Minibinder design against aminopyrimidine aminohydrolase

The target is aminopyrimidine aminohydrolase from Actinomycetota.

Target sequence: MRGIGDGTLPVERFRHYVRQDYLYLVDYGRLLALGCARAPDLATMRRFAELTQAILVTEMDLHRSFAADWGVSEAELEAERATPTTRAYADFLLRTAALGDFSELVAALLPCMWGYAEIGERLAQAGPPAHDGYARWIATYADPEFQALASWCRELTDRLGAAADPAGRARMHAAFAESSRCELAFWDAAWRLEAPAG

Starting binder sequence: MKETIEEIRKLAETDFLAGLKKFEELLNSVKTDEEKEEVFDLMAEFRRRAIDNGDDEEEIVELIFIQAEFFIFLIFSGRR

Backbone model:
């Protein structure tokens, strides 16, 4: 396990992940803003506003903190070029938010929100981390406010699914499945250090 | 470790979700760099299978959780 055992492989993979995730989160924030605009009632609108703030400010601050450790500026993060995988994920989400119905939008956002909340919770239960970066990552996603937002997203998805007719539920399942495959591919691309397009 | 990995691989051939859950149990006990490399290879096999044949929402989601958890674990566990 050369690279992993001496720490060089994980650091390079994590830097790649952080840079690509920063670009992705800009478009995820756009997805959430569209959710806010398309929400069926004010209470749902307010929750989407909270989600958008949590992503664009709180979560992206984490990424900027790691970049700062590496001497990478905010401007350099913003200038990063998307890999084909990052672009495909973001394009899918924005297309679904723009052309699908509200339930599809919610189903598409869920794998990311639920996944990070679940991982954060599982890692927090493993005990206090020794590494400062690990602690920062866990603290962000295990934070009770982030957990509550992710839980709300799951509850909203369940309510929309319960209220949908069979065709609407099928569209929700399709959006969730494609988003989930994109999420899996996103982590795979980080493992492979996928090069930017063109 | 290799015997457990082969058991998990065989189980996943017939019941992918059961294989994933047993794999997650294995990840909780991984400590050495050699063990990390062995599970890294099996993770890549499962990831490729899910990307190529992703047909069950529960299986894909569980793999996402396990993969991401393990990725973050690997990044930070070797830096002490």
């Amino acid at each position: 396990m050369r690279g992993i055992g001496d720490g060089t492989l994980p650091v390079e993979r994590f830097r790649h992940y952080v840079r690509q995730d920063y670009l992705y989160l800009v478009d995820y924030g756009r997805l959430l803003a569209l959710g806010c605009a398309r929400a069926p009632d004010l209470a749902t609108m307010r929750r989407f506003a909270e989600l958008t703030q949590a992503i664009l400010v709180t979560e992206m601050d984490l990424h900027r903190s790691f970049a700062a450790d590496w001497g990478v500026s905010e401007a350099e993060l913003e200038a990063e070029r998307a890999t084909p995988t990052t672009r495909a994920y973001a394009d899918f989400l924005l297309r679904t938010a723009a052309l699908g119905d509200f339930s599809e939008l919610v189903a598409a956002l869920l794998p990311c929100m639920w996944g990070y909340a679940e991982i954060g919770e599982r890692l927090a239960q493993a005990g206090p981390p020794a590494h400062d970066g690990y602690a920062r990552w866990i603290a962000t996603y295990a934070d009770p406010e982030f957990q509550a937002l992710a839980s709300w997203c799951r509850e909203l998805t369940d309510r929309l699914g319960a209220a949908a007719d069979p065709a609407g539920r099928a569209r929700m399942h399709a959006a969730f499945a494609e988003s989930s495959r994109c999420e899996l591919a996103f982590w795979d691309a980080a493992w492979r250090l996928e090069a930017p397009a063109g | 470790m290799k015997e457990t990995i082969e058991e998990i691989r065989k189980l996943a051939e017939t019941d992918f979700l059961a294989g994933l859950k047993k794999f997650e149990e294995l990840l909780n006990s991984v400590k050495t760099d050699e063990e990390k490399e062995e599970v890294f290879d099996l993770m890549a096999e499962f990831r490729r299978r899910a990307i190529d044949n992703g047909d069950d929402e529960e299986e894909i989601v569980e793999l996402i959780f396990i993969q991401a958890e393990f990725f973050i674990f690997l990044i930070f566990s070797g830096r002490r």

All structures and shifts in binding described here are computational predictions, and none has been confirmed by measurement.

Candidate 1 makes F40E and R80N in the starting binder, which serves as the first reference. Due to these changes, the predicted interaction is reinforced. On binder helix 3, F40 rests against the target's I4 and W191. E40 stays against W191, hydrogen-bonds to it and forms a salt bridge with target R13, so an acid appears to suit this partly polar spot. Position 80, at the binder's tail, only grazes the target before and after. E40 is the likelier contributor, though it is not tested alone. This candidate becomes the reference.

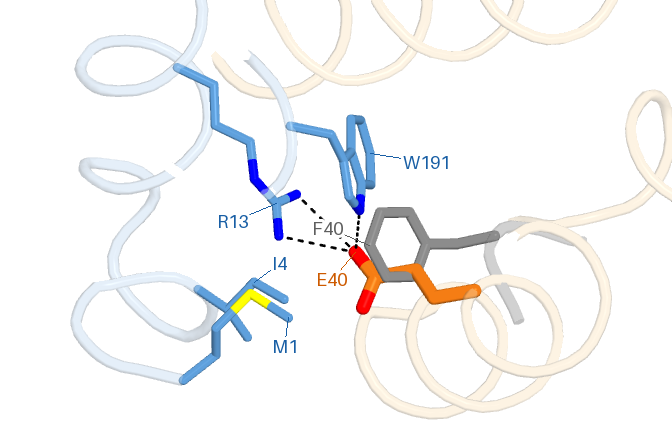
F40E beside target M1, I4, R13 and W191, with the old side chain in gray, the new one in orange and target residues in blue. Only one of the repeated predictions is pictured each time, with dashes for its possible hydrogen bonds; only those that persist from model to model count as bonds in the text.

Candidate 2's E40F, I60Y and L63A, when placed in the reference, shift predicted binding very unfavorably. No reliable pose emerges. The return to F40 gives up the polar bonds just gained. On binder helix 4, I60 lies against target S180 and R181, where tyrosine may be too large, and L63 covers target L184, which alanine may not reach. All three changes are dropped.

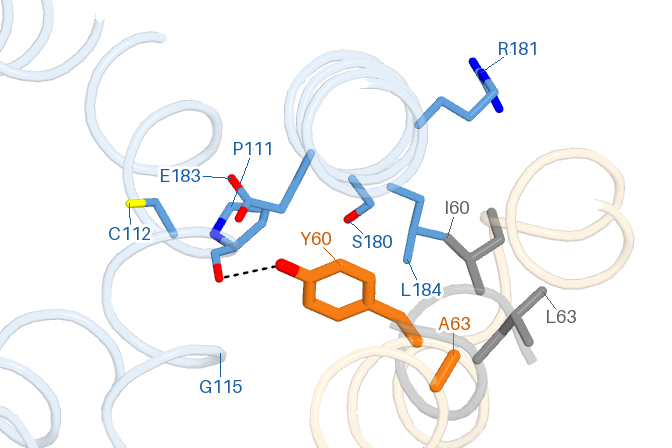
I60Y and L63A near target S180, R181, E183 and L184.

Candidate 3, Q67K with I72L — predicted call: much worse. The binder cannot be placed with confidence. In the reference, Q67 leans on target W187, and I72 sits among target L123, Y134 and W137. Lysine brings a charge next to an aromatic surface, while leucine keeps the hydrophobic character with a different shape. The old contacts do not reveal which matters, and neither is kept.

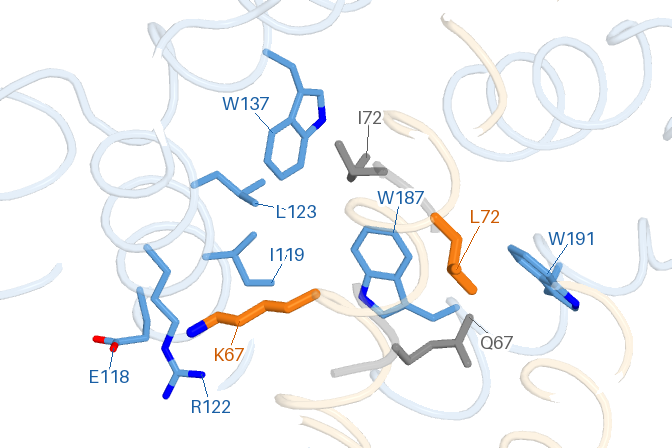
Q67K and I72L laid onto the earlier design's pose, near target L123, W137 and W187.

Candidate 4 carries A68R and F71E. Due to this pair, the modelled interaction is severely undermined, leaving no dependable pose. Binder A68 faces target I119 and W187, and F71 nestles among target R13, F14, Y17, W187, A190 and W191. Both changes put charge into a largely nonpolar groove, where shedding water is probably costly. The reference stands.

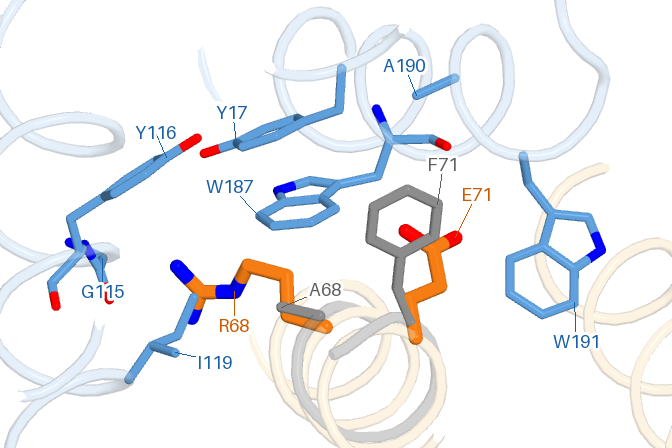
A68R and F71E laid onto the earlier design's pose, near target Y17, I119, W187 and W191.

Candidate 5's E62D and A68P, applied to the reference, are predicted to shift binding very unfavorably. The binding pose is uncertain. Binder E62 only brushes target R122, so shortening it has little evident contact to lose. Proline is the stronger suspect: it lacks the backbone NH that a helix needs and could distort helix 4 where it meets target I119 and W187. Both are discarded.

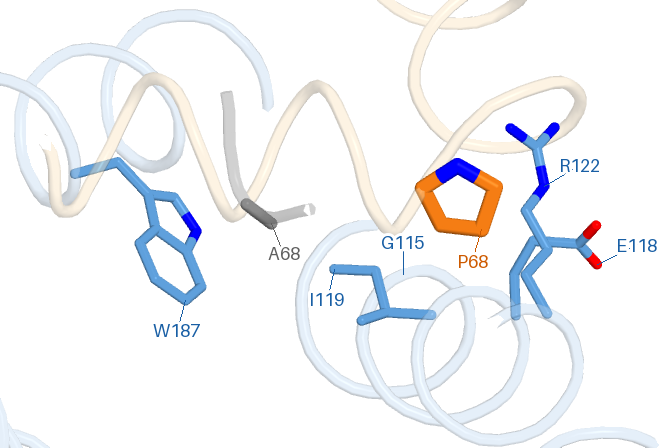
A68P laid onto the earlier design's pose, near target I119 and W187.

Candidate 6, I51L, A68M and L74Y — predicted call: better. Binder M68 retains alanine's contacts with target I119 and W187 and extends to G115 and Y116, which suggests room for a longer side chain if it is flexible and uncharged. L51 stays against target L184 and A185, and the backbone at binder positions 50 and 51 now hydrogen-bonds to target R181. Y74 gives up leucine's contact with target W191 and just reaches P10. The gain belongs to the set, which becomes the reference.

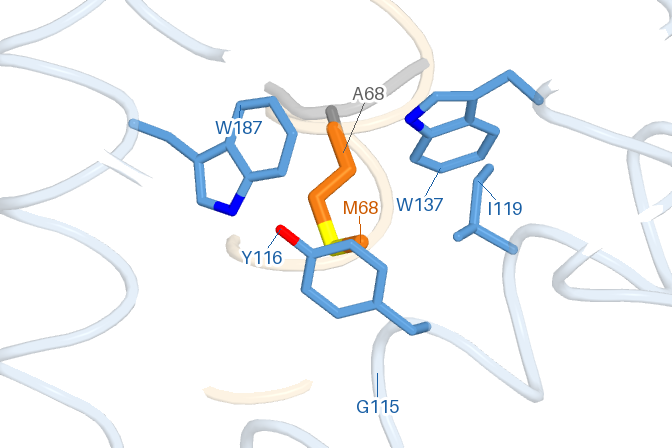
A68M among target G115, Y116, I119, W137 and W187.

Candidate 7 introduces K36A, E69K and F70L. Due to these changes, the predicted interaction is undermined. Binder A36 picks up target M1, K69 settles against I119, and L70 meets W191 as F70 does. Elsewhere, binder A50 loses its hydrogen bond to target R181, and F65 loses I119. A positive charge near target R122 and a smaller surface against W191 are both plausible costs. The reference is unchanged.

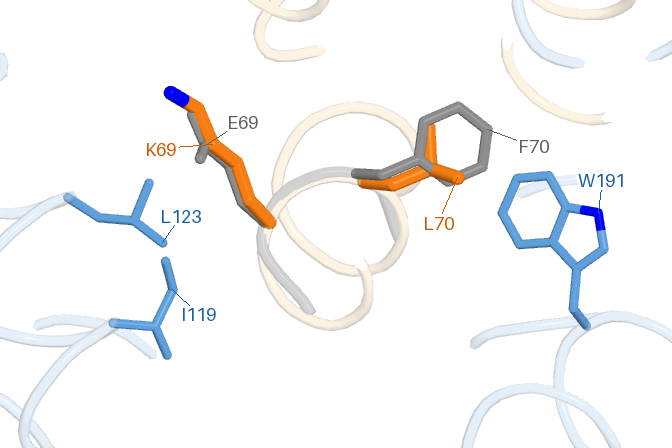
E69K and F70L with target I119, L123 and W191.

Candidate 8's D33W, E69M and F76V, when placed in the reference, move predicted binding sharply for the worse. No trustworthy complex is obtained. Binder D33 has no lasting target contact and E69 only skims I119 and L123, whereas F76 spans target F14, H131, G133 and Y134. Short, branched valine may fail to reach this patch and is less suited to a helix, though the other changes could also contribute. None is retained.

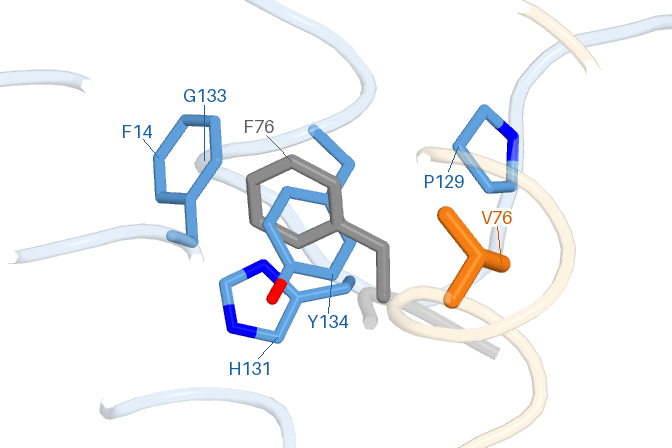
F76V near target F14, H131, G133 and Y134.

Candidate 9, I72M with R79S — predicted call: about the same. Binder M72 keeps target Y134 and W137 and trades W187 for F14, apparently exchanging one aromatic neighbor for another. Position 79 stays marginal, grazing target G5 as arginine and H131 as serine. The pair seems tolerated but does not displace the reference.

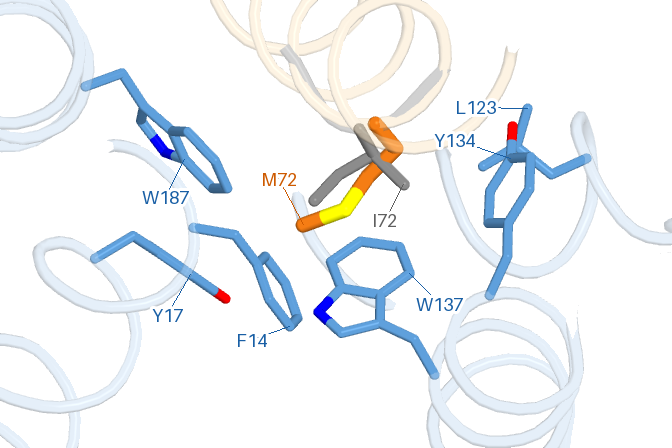
I72M among target F14, Y134, W137 and W187.

Candidate 10 carries E62K, L63Y and F71H. Due to these changes, the computed interaction is badly undermined. The binder adopts a different pose. Its position 62 swaps a salt bridge with target R122 for one with D188, and Y63 loses leucine's hold on target L184. H71 leaves the pocket formed by target R13, Y17, W187, A190 and W191, touching W114 and hydrogen-bonding to D158 instead. The new polar bonds seem a poor replacement for a buried phenylalanine, and the changes are dropped.

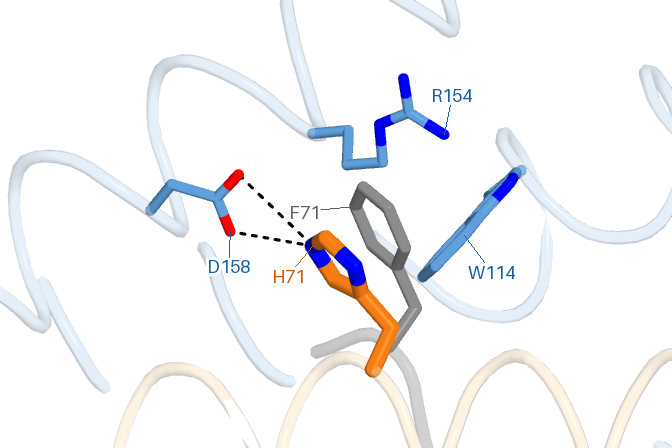
F71H with target W114, R154 and D158, the old binder laid onto the new pose.

Candidate 11's L51N and V61I, made in the reference, shift predicted binding unfavorably. Here too the pose changes. Binder L51 covers target L184 and A185 and hydrogen-bonds to R181 through its backbone, while N51 merely brushes R122. Position 61 moves from target W114 and F176 to I119 and W187. Lost hydrophobic cover at 51 or crowding at 61 could explain the move. Neither change is kept.

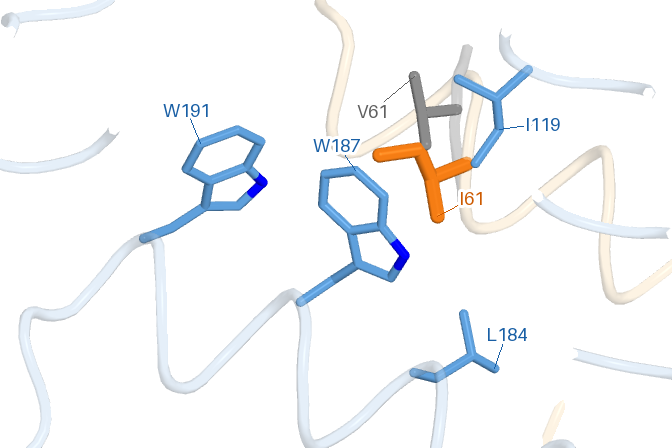
V61I with target I119, L184, W187 and W191, the old binder laid onto the new pose.

Candidate 12, E57D, I72M and I75V — predicted call: better. Binder D57 preserves the hydrogen bond to target H173 and the contact with F176 using a shorter side chain. M72 again trades target W187 for F14, and V75 keeps F14 while releasing P10. Since I72M brings no clear gain in candidate 9, the shortened side chains may be what helps, but the contacts do not show why. All three enter the reference.

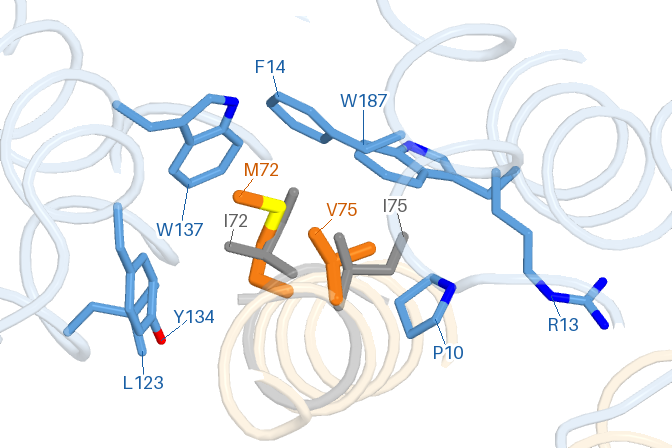
I72M and I75V near target P10, F14, Y134 and W137.

Candidate 13 combines Q67F and R79S. Due to this pair, the modelled interaction is reinforced. Binder Q67 touches only target W187, while F67 spreads across W187, D188 and W191, presenting a ring to the two tryptophans. R79 has no stable contact, and S79 makes only a glancing one with target H131. R79S is also part of the neutral candidate 9, so F67 is the more probable source of the gain. Both are carried forward.

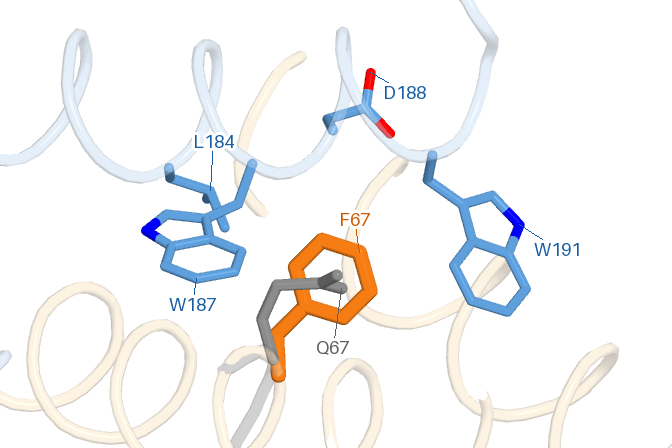
Q67F with target L184, W187, D188 and W191.

Candidate 14's R47I and F76M, when placed in the reference, shift predicted binding favorably. Binder I47 gives up arginine's salt bridge to target D188 and its contact with W191, and lies against L184 and D188. M76 keeps target Y134 and exchanges F14, H131 and G133 for P129, suggesting that a long, flexible side chain can serve here. Meanwhile, the salt bridge to target R122 passes from binder E62 to E69. A better nonpolar fit may outweigh the lost bridge at 47. This becomes the reference.

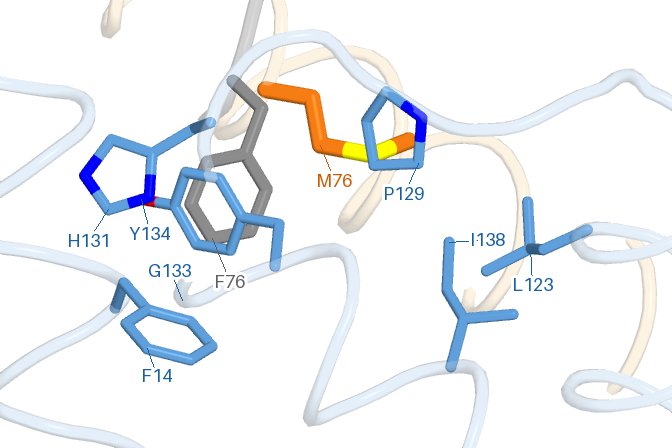
F76M near target F14, P129, H131 and Y134.

Candidate 15, E24R, E40H and A44K — predicted call: much worse. On binder helix 2, E24 forms a salt bridge with target R122. R24 pairs with target E118 instead but sits close to R122, where like charges probably repel. H40 hydrogen-bonds to target W191 but loses I4, and K44, replacing an alanine with no steady contact, hardly reaches D188. Binder L51 also slips off target L184 and A185. The reference stays.

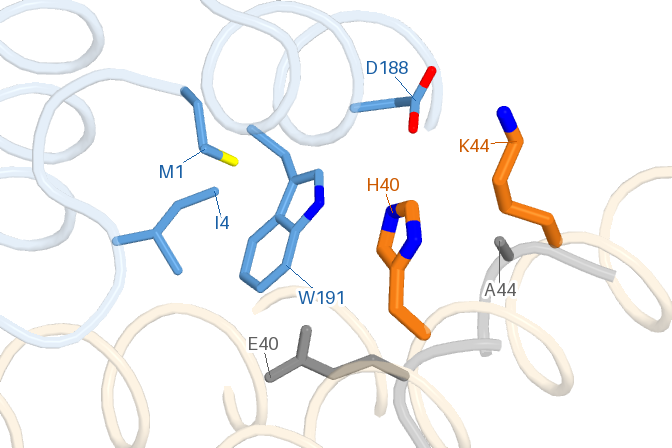
E40H and A44K near target M1, I4, D188 and W191.

Candidate 16 carries A44K and F70H. Due to these changes, the predicted interaction is greatly undermined. Binder position 44 makes no steady target contact with either side chain. F70 rests against target W191, whereas the more polar H70 leaves it and only grazes R122. Binder F65, E69 and F73 lose target R122, I119 and A126, respectively. The loss of phenylalanine is a plausible cause, but A44K appears in both this candidate and the previous one and cannot be cleared. Neither is kept.

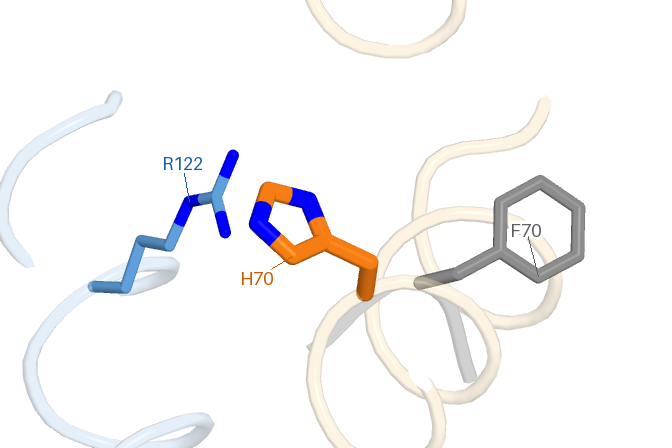
F70H with target R122, the old binder laid onto the new pose.

The best design overall is candidate 14, with a confidently modelled interface and predicted binding far better than the start. It carries F40E, R47I, I51L, E57D, Q67F, A68M, I72M, L74Y, I75V, F76M, R79S and R80N.

Final binder sequence: MKETIEEIRKLAETDFLAGLKKFEELLNSVKTDEEKEEVEDLMAEFIRRALDNGDDDEEIVELIFIFMEFFMFYVMSGSN

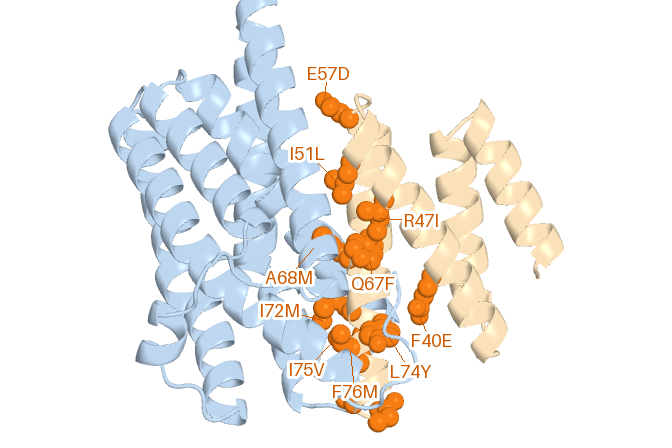
The final complex, with the target in pale blue, the binder in pale orange and side chains that differ from the start as orange spheres.

Against this target, the predictions favor a largely hydrophobic helix 4 laid along an aromatic groove. Binder F67, F70 and F71 gather around target W191, with F67 and F71 also meeting W187. Flexible methionines suit position 68, against target G115, Y116, I119 and W187, position 72, against F14, L123 and W137, and position 76, against P129 and Y134. Binder V61 and F65 cover target W114, while aliphatic side chains at 47, 51, 63 and 64 surround target L184. Around the rim, the favored design has acids at 24 and 69 for target R122, at 37 for R2 and at 57 for H173, along with E40 beside W191 and Y74 hydrogen-bonded to R13.

The predictions disfavor designs with charge or proline at binder position 68, polar replacements at 51, 70 or 71, positive charge near target R122, or lysine at 44 or 67. Designs that replace L63 with alanine or tyrosine, or shorten position 76 to valine, also fare poorly. Every candidate combines changes, so these preferences for single positions remain inferences.